# Fitting an antibody to a cyanobacterial START domain

A phenylalanine juts from a helix of the target into a cluster of antibody light-chain residues, while the heavy chain meets the helical turns beyond it. The target is a coenzyme Q-binding protein COQ10 START domain-containing protein from Cyanophyceae, and the binder is an antibody Fv.

Target sequence: MSEWLEHTVQVEVEQPIDRVWQLWADVEQLPNWMNWITSVQVLENQPELSRWTLSTAGLQFSWKSKITKQIPNQIIQWESIDGLPNRGAIRFYDRATSTIVKMTISYAVPELLARVMNTPFVGRFVESTIQADLDRFRDYAMR

Starting design: VH: EVTLKESGPALVKPTQTLTLTCTFSGFSLSKGDVAVGWIRQPPGKALEWLANILPNDDKHYNPSLKNRLTISKDTSKNQVVLTMTNMDPVDTATYYCARLEPFDIDVWGQGTMVTVSS VL: DIQMTQSPSSLSASVGDRVTITCLASEDIIIGLAWYQQKPGKAPKLLIYAASTLQSGVPSRFSGSGSGTDYTLTISSLQPEDFATYYCQQFYFTTLTFGGGTKVEIK

Predicted structure:
């Protein structure tokens, strides 16, 4: 039996929303700030589909994702179509000279693993790691 | 291979502030997702957790010492710093820094002995 | 405010004995527990994490068990190098509390 886990993280970036959107809309560039993501490869004949490869602790995972919503300067939403079930959204909020990027990631794991990953310390450790990737985006965007 | 080394004064007078530095070798704080903790052990006594700092700079402190402790990262120097105010002879201990994993501590420093006396 | 009560605080045993050390958490920690061995003058060494998973390089005579609030470290046949102090540590809450330790001495 599987259980869905969810993490929500955000960062404020001192860049205009158009600039921030352009960086995230090119999903093949995500590995430049997402340490866990090894590559994202948009499929040549199906631009709404991409193959994602993730490496952590010496293990490698790969799956296909489909963009389910993409509205400029507002939201990028995806869901997996094979491999580990996952879905997510990146939301953009305009603050004039800055932009808030809010990322929600959900994935399904076996129920036994989910119990361990839902503990206060392990859960915060995992979320802290995802937040650190998003903080790295802020530094990347300021270049 | 990742290693950690504590540095700081061996002797501190009561009421002074202790500053300890944990320096990483074999790993860069600016490039990685690492969590660091500080633990102390008075001579002949049990291990006591003091503080930790998570990859996103989230910080947690031992509640009995929370107003005396500050933990921070200095990524430019590849260091984690612990500051403990108002030192007292009961704070005499070996102080360890350590790398945290979700389920354990996988790398310990060798420890530094800090004596608090007049 | 989680408390980790380790027992016994000390014990005497002979080489070849089976040794059992317990760690009681004041709240359910859902296998979020590690065991360490510490010899005098040295940093602790990880033996077991996630309650029952043996760390690489640790002899198979060490085993961990338990769930909920009750956890046990067992040494099936004590060896001379096993005379040390043992600590549990919880990883469930963000306050990473240690147990009080168990000193295993030669009889």
């Amino acid at each position: 039996m599987s259980e869905w886990l969810e993490h929500t993280v955000q960062v404020e970036v001192e860049q205009p929303i158009d600039r921030v959107w352009q960086l995230w809309a090119d999903v093949e560039q995500l590995p430049n700030w997402m340490n866990w993501i090894t590559s994202v490869q948009v499929l040549e004949n199906q631009p709404e589909l991409s193959r994602w490869t993730l490496s952590t602790a010496g293990l490698q995972f790969s799956w296909k994702s489909k963009i389910t919503k993409q509205i400029p300067n507002q939201i990028i939403q995806w869901e997996s179509i094979d491999g580990l079930p996952n879905r997510g959204a990146i939301r953009f909020y305009d603050r004039a000279t800055s932009t808030i990027v809010k990322m929600t990631i959900s994935y399904a794991v076996p129920e036994l693993l989910a119990r361990v990953m839902n503990t206060p310390f392990v859960g915060r450790f995992v979320e802290s790691t995802i937040q650190a990737d998003l903080d790295r985006f802020r530094d990347y965007a300021m270049r | 291979e990742v290693t950690l080394k504590e540095s700081g004064p061996a002797l501190v007078k009561p009421t002074q502030t202790l500053t300890l530095t944990c320096t990483f070798s074999g790993f860069s704080l600016s490039k990685g997702d690492v969590a660091v903790g500080w633990i102390r052990q008075p001579p002949g006594k049990a291990l006591e957790w003091l503080a930790n700092i998570l990859p996103n700079d989230d910080k947690h402190y031992n509640p009995s010492l929370k107003n005396r402790l500050t933990i921070s990262k200095d990524t430019s120097k590849n260091q984690v710093v612990l500051t403990m105010t108002n030192m007292d002879p009961v704070d005499t201990a070996t102080y360890y820094c350590a790398r945290l994993e979700p389920f354990d501590i996988d790398v310990w420093g060798q420890g530094t002995m800090v004596t608090v006396s007049s | 405010d989680i408390q980790m009560t380790q027992s016994p605080s000390s014990l005497s045993a002979s080489v070849g004995d089976r040794v059992t050390i317990t760690c009681l958490a004041s709240e359910d920690i859902i296998i979020g527990l590690a065991w360490y061995q510490q010899k005098p003058g040295k940093a602790p060494k990880l033996l077991i994490y996630a309650a029952s998973t043996l760390q690489s390089g640790v002899p198979s005579r060490f085993s961990g068990s338990g769930s909920g609030t009750d956890y046990t470290l067992t040494i099936s046949s004590l060896q001379p190098e096993d005379f040390a102090t043992y600590y549990c540590q919880q990883f469930y809450f963000t306050t990473l509390t240690f147990g009080g330790g168990t000193k295993v001495e030669i009889k």

Every structure here is predicted, and every effect on binding is judged from those models rather than measured. Each step is compared with the reference, the best design so far. Numbering is sequential along each chain. Antibody residues are labelled heavy-chain or light-chain, and all others belong to the target.

## Step 1

Heavy-chain Asp33 to His changes a CDR-H1 residue resting against Thr129. The variant ranks higher and becomes the reference. Histidine keeps that contact and hydrogen-bonds to Asp133, whose acidic side chain probably prefers a donor to another negative charge.

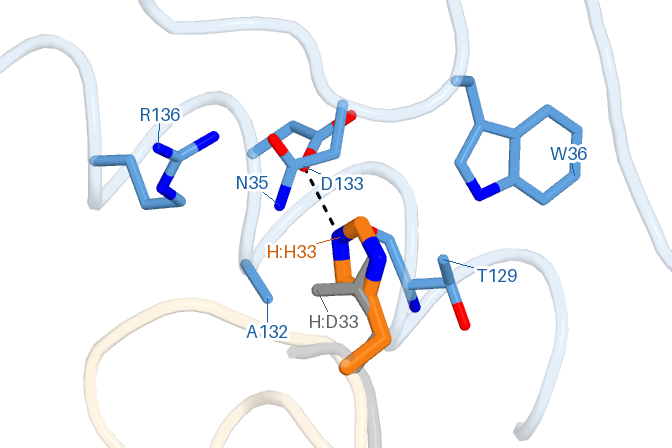
Heavy-chain Asp33 (gray) to His (orange), with target residues including Thr129 and Asp133 in blue. Each close-up shows one of several predicted models, with close polar atoms joined by dashes; the text counts only contacts that most of the models share.

## Step 2

Heavy-chain Asn56 to Leu replaces a CDR-H2 residue that hydrogen-bonds to Ser128 and touches Gln131. It ranks lower. Leucine meets Gln131 and Ala132, but the hydrogen bonds disappear and heavy-chain Leu54 loses Ser128. A polar group seems better suited here.

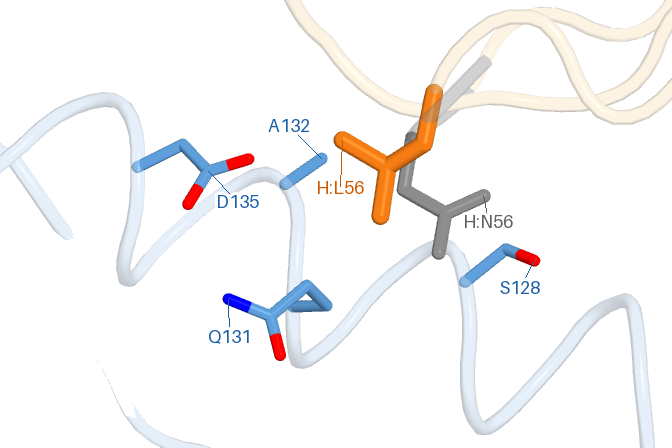
Heavy-chain Asn56 to Leu beside Ser128, Gln131 and Ala132.

## Step 3

Next door, heavy-chain Pro55 to Ile alters another contact with Ser128. The mutation is predicted to be strongly deleterious. No reliable complex emerges, perhaps because the loop needs proline's rigid ring to hold its shape.

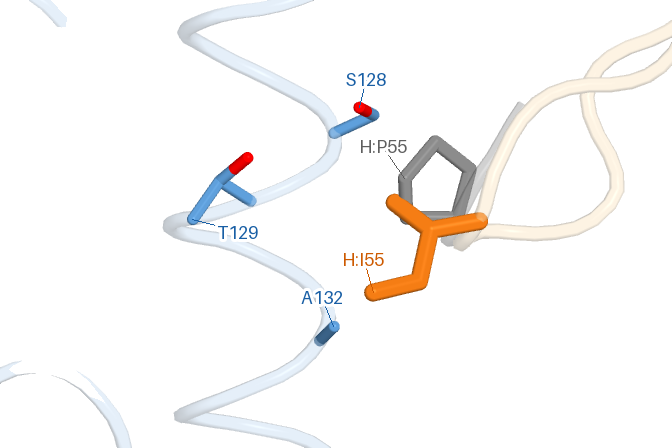
Heavy-chain Pro55 to Ile, overlaid on the reference pose near Ser128 and Thr129.

## Step 4

Light-chain Thr94 to Ser trims a CDR-L3 residue lying against Phe121. The change is predicted to be neutral, and the reference stays. Serine only grazes Pro120 and Phe121, suggesting that threonine's methyl group contributes little.

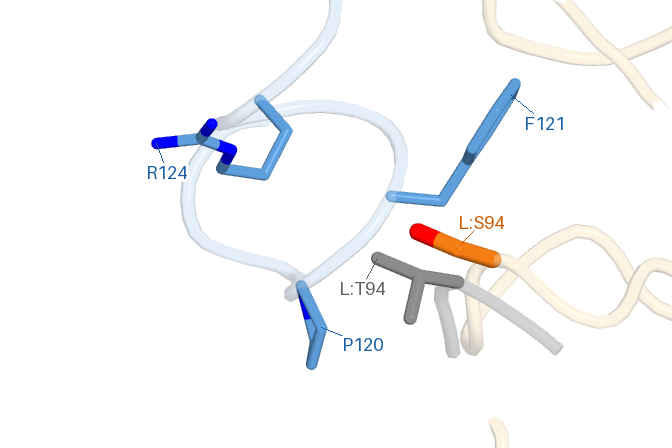
Light-chain Thr94 to Ser beside Pro120 and Phe121.

## Step 5

This step combines heavy-chain His33 to Leu, heavy-chain Asp58 to Glu and light-chain Phe91 to Leu. The histidine contacts Thr129 and Asp133, the aspartate forms a salt bridge with Arg124, and the phenylalanine touches Phe121.

The combination underperforms in silico. Glutamate preserves the salt bridge, and light-chain Leu91 still meets Phe121. Heavy-chain Leu33 touches Trp36 and Thr129 but cannot hydrogen-bond to Asp133, a plausible cost that this step does not isolate.

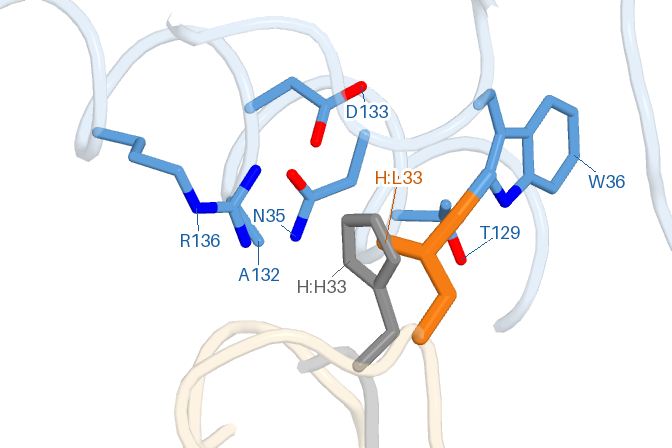
Heavy-chain His33 to Leu near Trp36, Thr129 and Asp133.

## Step 6

Heavy-chain Leu54 to Lys puts a charge where CDR-H2 presses against Arg124, Phe125 and Ser128. It ranks far lower, with no dependable placement on the target. Lysine probably sits poorly between an aromatic ring and a positive arginine.

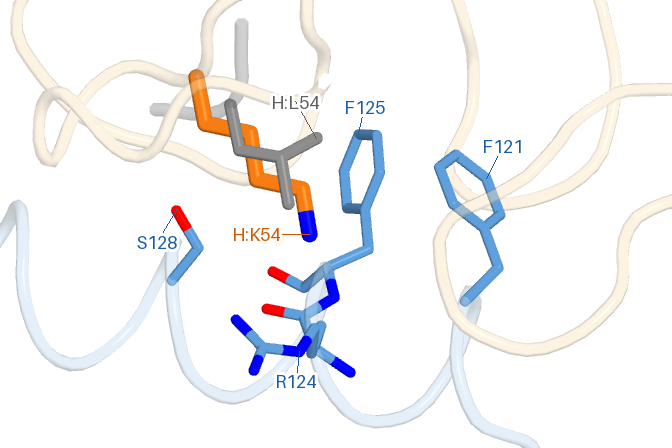
Heavy-chain Leu54 to Lys, overlaid on the reference pose near Arg124, Phe125 and Ser128.

## Step 7

Light-chain Phe91 to Tyr adds a hydroxyl to a CDR-L3 ring touching Phe121. The variant underperforms badly in silico, and its pose is uncertain. Since leucine keeps this contact in step 5, the spot may accept a smaller nonpolar group more readily than a longer, polar-tipped one.

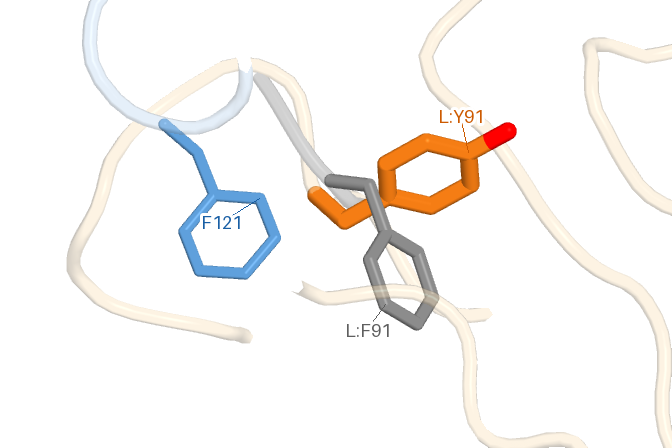
Light-chain Phe91 to Tyr, overlaid on the reference pose beside Phe121.

## Step 8

Heavy-chain Leu54 to Trp comes with heavy-chain Glu101 to Lys and light-chain Thr94 to Gln. The leucine contacts Arg124, Phe125 and Ser128, the CDR-H3 glutamate skims Phe121 and Phe125, and the threonine meets Phe121.

Together they rank far lower and yield no trustworthy complex. Tryptophan may crowd the helix, but any of the mutations could be responsible.

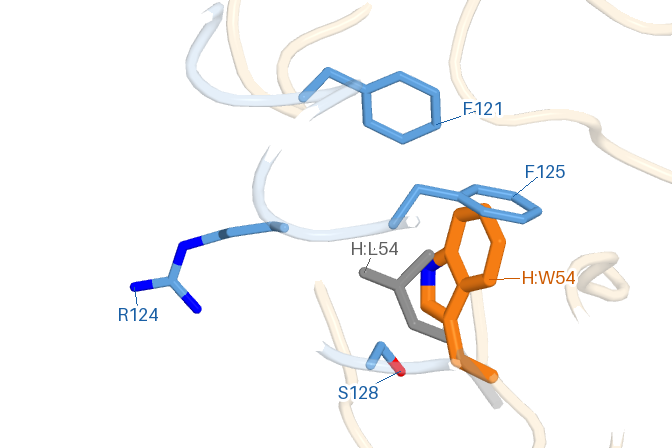
Heavy-chain Leu54 to Trp, overlaid on the reference pose near Arg124 and Phe125.

## Step 9

Heavy-chain His33 to Leu returns alongside heavy-chain Glu101 to Arg and heavy-chain Pro102 to Leu. The histidine engages Thr129 and Asp133, the glutamate brushes Phe121 and Phe125, and the CDR-H3 proline rests on Val122 and Phe125.

This set is predicted to be deleterious. Heavy-chain Leu33 touches the target's Trp36, Thr56 and Thr129, arginine stays peripheral, and heavy-chain Leu102 keeps only Phe125. Heavy-chain Ser30 gains a backbone hydrogen bond to Asn35. The missing Asp133 bond is again a suspect.

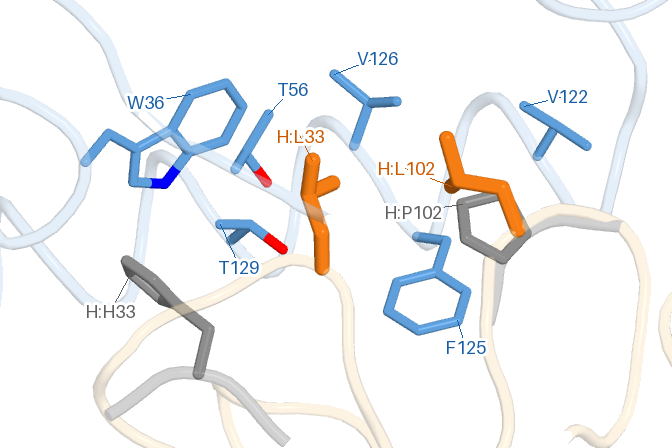
Heavy-chain His33 to Leu and Pro102 to Leu near Trp36, Phe125 and Thr129, with the reference overlaid on the new pose.

## Step 10

Light-chain Phe93 to Asp replaces a CDR-L3 ring that scarcely reaches Pro120 and Phe121. It outperforms the reference in silico and is carried forward. Aspartate settles against Pro120, while heavy-chain His33 gains packing against Asp133 and heavy-chain Leu100 against Phe121. Removing an underused ring may let the antibody sit closer.

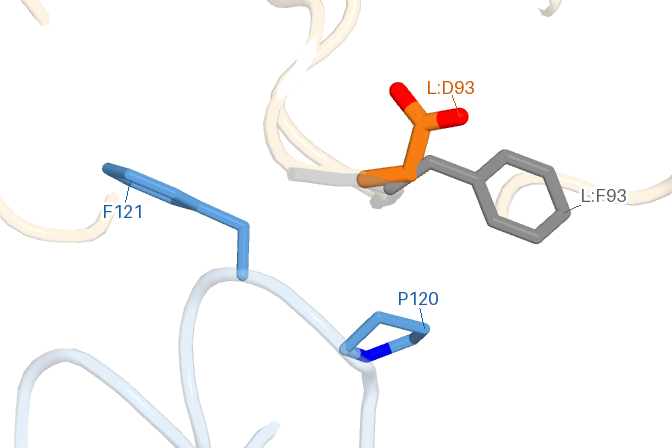
Light-chain Phe93 to Asp beside Pro120 and Phe121.

## Step 11

Heavy-chain Leu54 to Ser and heavy-chain Pro102 to Met change residues flanking Phe125. They accompany light-chain Tyr92 to Asn, at a position that touches Thr119 and Pro120 and shares a backbone hydrogen bond with Phe121.

The variant ranks far lower and cannot be placed reliably. Lost packing is a reasonable guess, though the individual effects are inseparable.

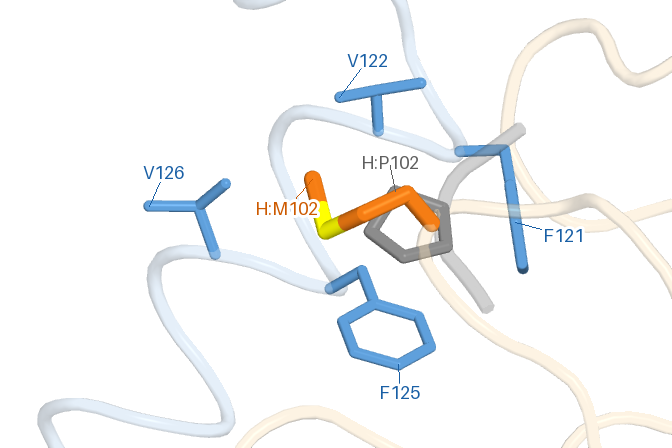
Heavy-chain Pro102 to Met, overlaid on the reference pose near Val122 and Phe125.

## Step 12

Heavy-chain Asn56 to Leu is tried in the updated reference, where asparagine touches Ser128 and Gln131 without modelled hydrogen bonds. This time it is predicted to be strongly deleterious. Leucine contacts Ser128, Gln131 and Ala132, and heavy-chain His60 reaches Arg124. However, heavy-chain Leu54 again loses Ser128, and heavy-chain His33 stops packing against Asp133. Leucine may unsettle its neighbors, although the contacts do not explain the size of the drop.

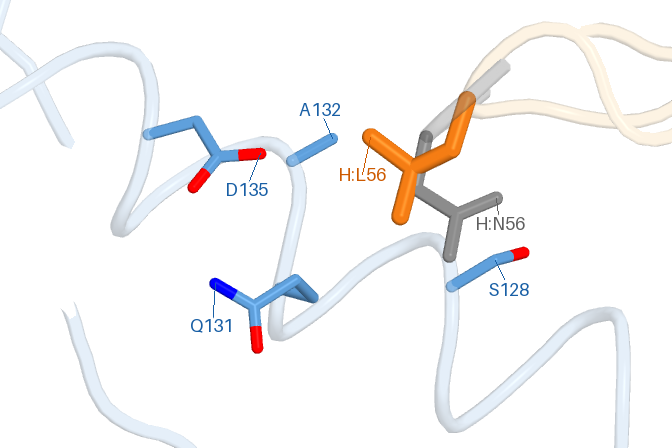
Heavy-chain Asn56 to Leu near Ser128, Gln131 and Ala132.

## Step 13

Heavy-chain Asn56 to Asp places a charge at the same contact with Ser128 and Gln131. It ranks higher and becomes the reference. Aspartate forms a salt bridge with Arg124, hydrogen-bonds to Ser128 and extends its packing to Ala132, though heavy-chain Leu100 loses Phe121. Keeping asparagine's shape while complementing the arginine likely explains the gain.

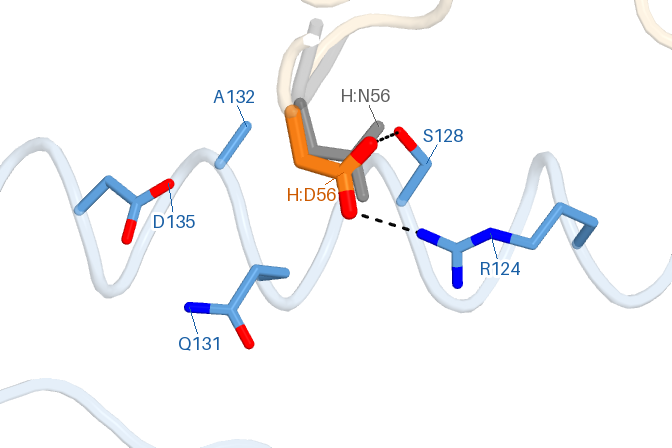
Heavy-chain Asn56 to Asp with Arg124, Ser128 and Gln131.

## Step 14

Light-chain Ile31 to Phe enlarges a CDR-L1 residue touching Val116. The ranking is essentially unchanged, so isoleucine stays. The ring leaves Val116 and merely brushes Leu112, suggesting a tolerant edge of the interface.

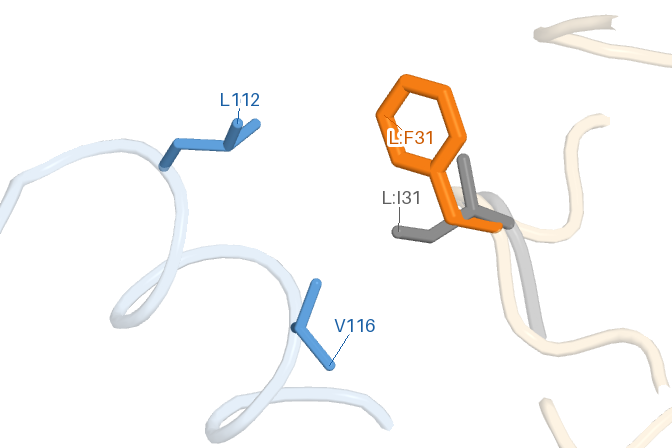
Light-chain Ile31 to Phe near Leu112 and Val116.

## Step 15

Heavy-chain Pro102 to Ser removes the ring lying against Val122 and Phe125. It is predicted to be neutral and is not kept. Serine retains only Phe125, heavy-chain Leu54 loses that residue, and heavy-chain His33 loses a hydrogen bond to Trp36. These contacts appear dispensable.

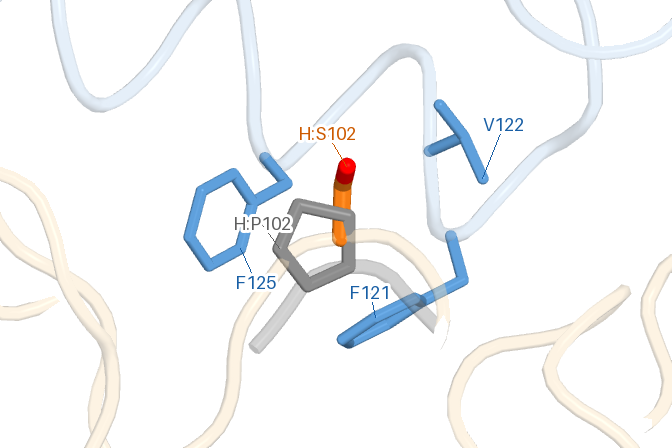
Heavy-chain Pro102 to Ser beside Val122 and Phe125.

## Step 16

Heavy-chain Gly32 to Ala joins heavy-chain Glu101 to Val and light-chain Gly32 to Leu. The heavy-chain glycine grazes Asn35 and Arg136, the glutamate skims Phe121 and Phe125, and the light-chain glycine has no consistent partner.

The trio is predicted to be beneficial and is adopted. Light-chain Leu32 nestles against Val116, Thr119 and Val122, while alanine and valine make little or no contact. Heavy-chain His33 loses its Trp36 hydrogen bond, heavy-chain Leu54 loses Phe125, and light-chain Ile30 loses Thr119. Covering a largely nonpolar patch may outweigh those losses, but no mutation can be credited alone.

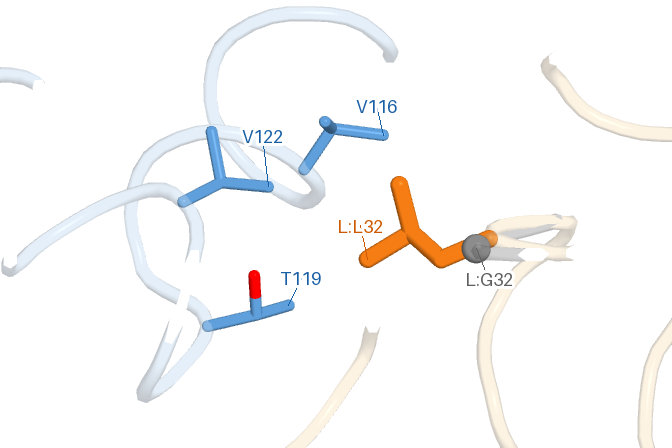
Light-chain Gly32 to Leu with Val116, Thr119 and Val122.

## Step 17

Heavy-chain His33 to Leu now comes alone, replacing a residue that touches Asn35, Trp36 and Thr129 and hydrogen-bonds to Asp133. It underperforms in silico. Leucine keeps only Trp36 and Thr129, and light-chain Ile31 loses Val116. With both aspartate and leucine ranking below histidine, the Asp133 bond probably matters.

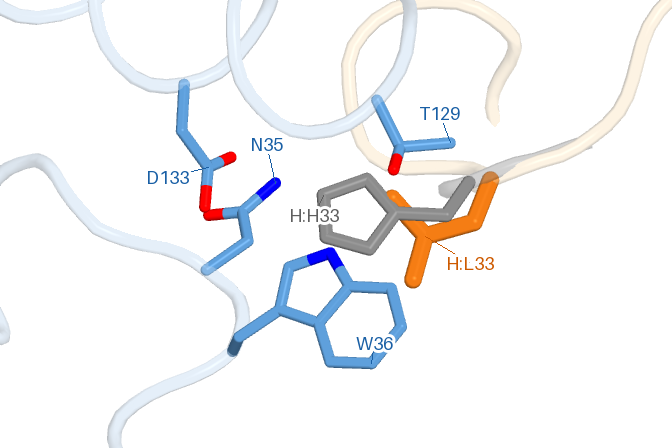
Heavy-chain His33 to Leu beside Asn35, Trp36, Thr129 and Asp133.

## What this target wants

The best design comes from step 16 and ranks far higher than the start, with a confidently predicted interface. It carries heavy-chain Ala32, His33, Asp56 and Val101, plus light-chain Leu32 and Asp93.

Final design: VH: EVTLKESGPALVKPTQTLTLTCTFSGFSLSKAHVAVGWIRQPPGKALEWLANILPDDDKHYNPSLKNRLTISKDTSKNQVVLTMTNMDPVDTATYYCARLVPFDIDVWGQGTMVTVSS VL: DIQMTQSPSSLSASVGDRVTITCLASEDIIILLAWYQQKPGKAPKLLIYAASTLQSGVPSRFSGSGSGTDYTLTISSLQPEDFATYYCQQFYDTTLTFGGGTKVEIK

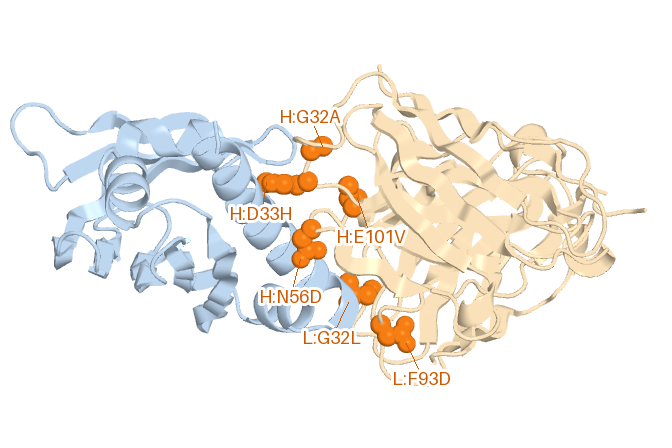
The final complex, with the target pale blue, the antibody pale orange and side chains that differ from the start as orange spheres.

The predictions favor nonpolar packing around Phe121, Val122 and Val116. Light-chain Phe91 and Leu96 meet Phe121, and light-chain Tyr92 bonds to its backbone. Heavy-chain Phe103 and light-chain Leu32 cover the valines, while heavy-chain Leu54 and Pro55 fit against the helix around Ser128.

Beyond that patch, they favor matched polar groups: histidine at heavy-chain 33 for Asp133, and acidic side chains at heavy-chain 56 and 58 for Arg124. Aspartate also suits light-chain 93 better than phenylalanine. Light-chain 31 and 94 and heavy-chain 102 each tolerate the lone substitution tried.

The models argue against leucine at heavy-chain 33 or 56, lysine at heavy-chain 54, isoleucine in place of heavy-chain Pro55, and a hydroxyl on light-chain Phe91.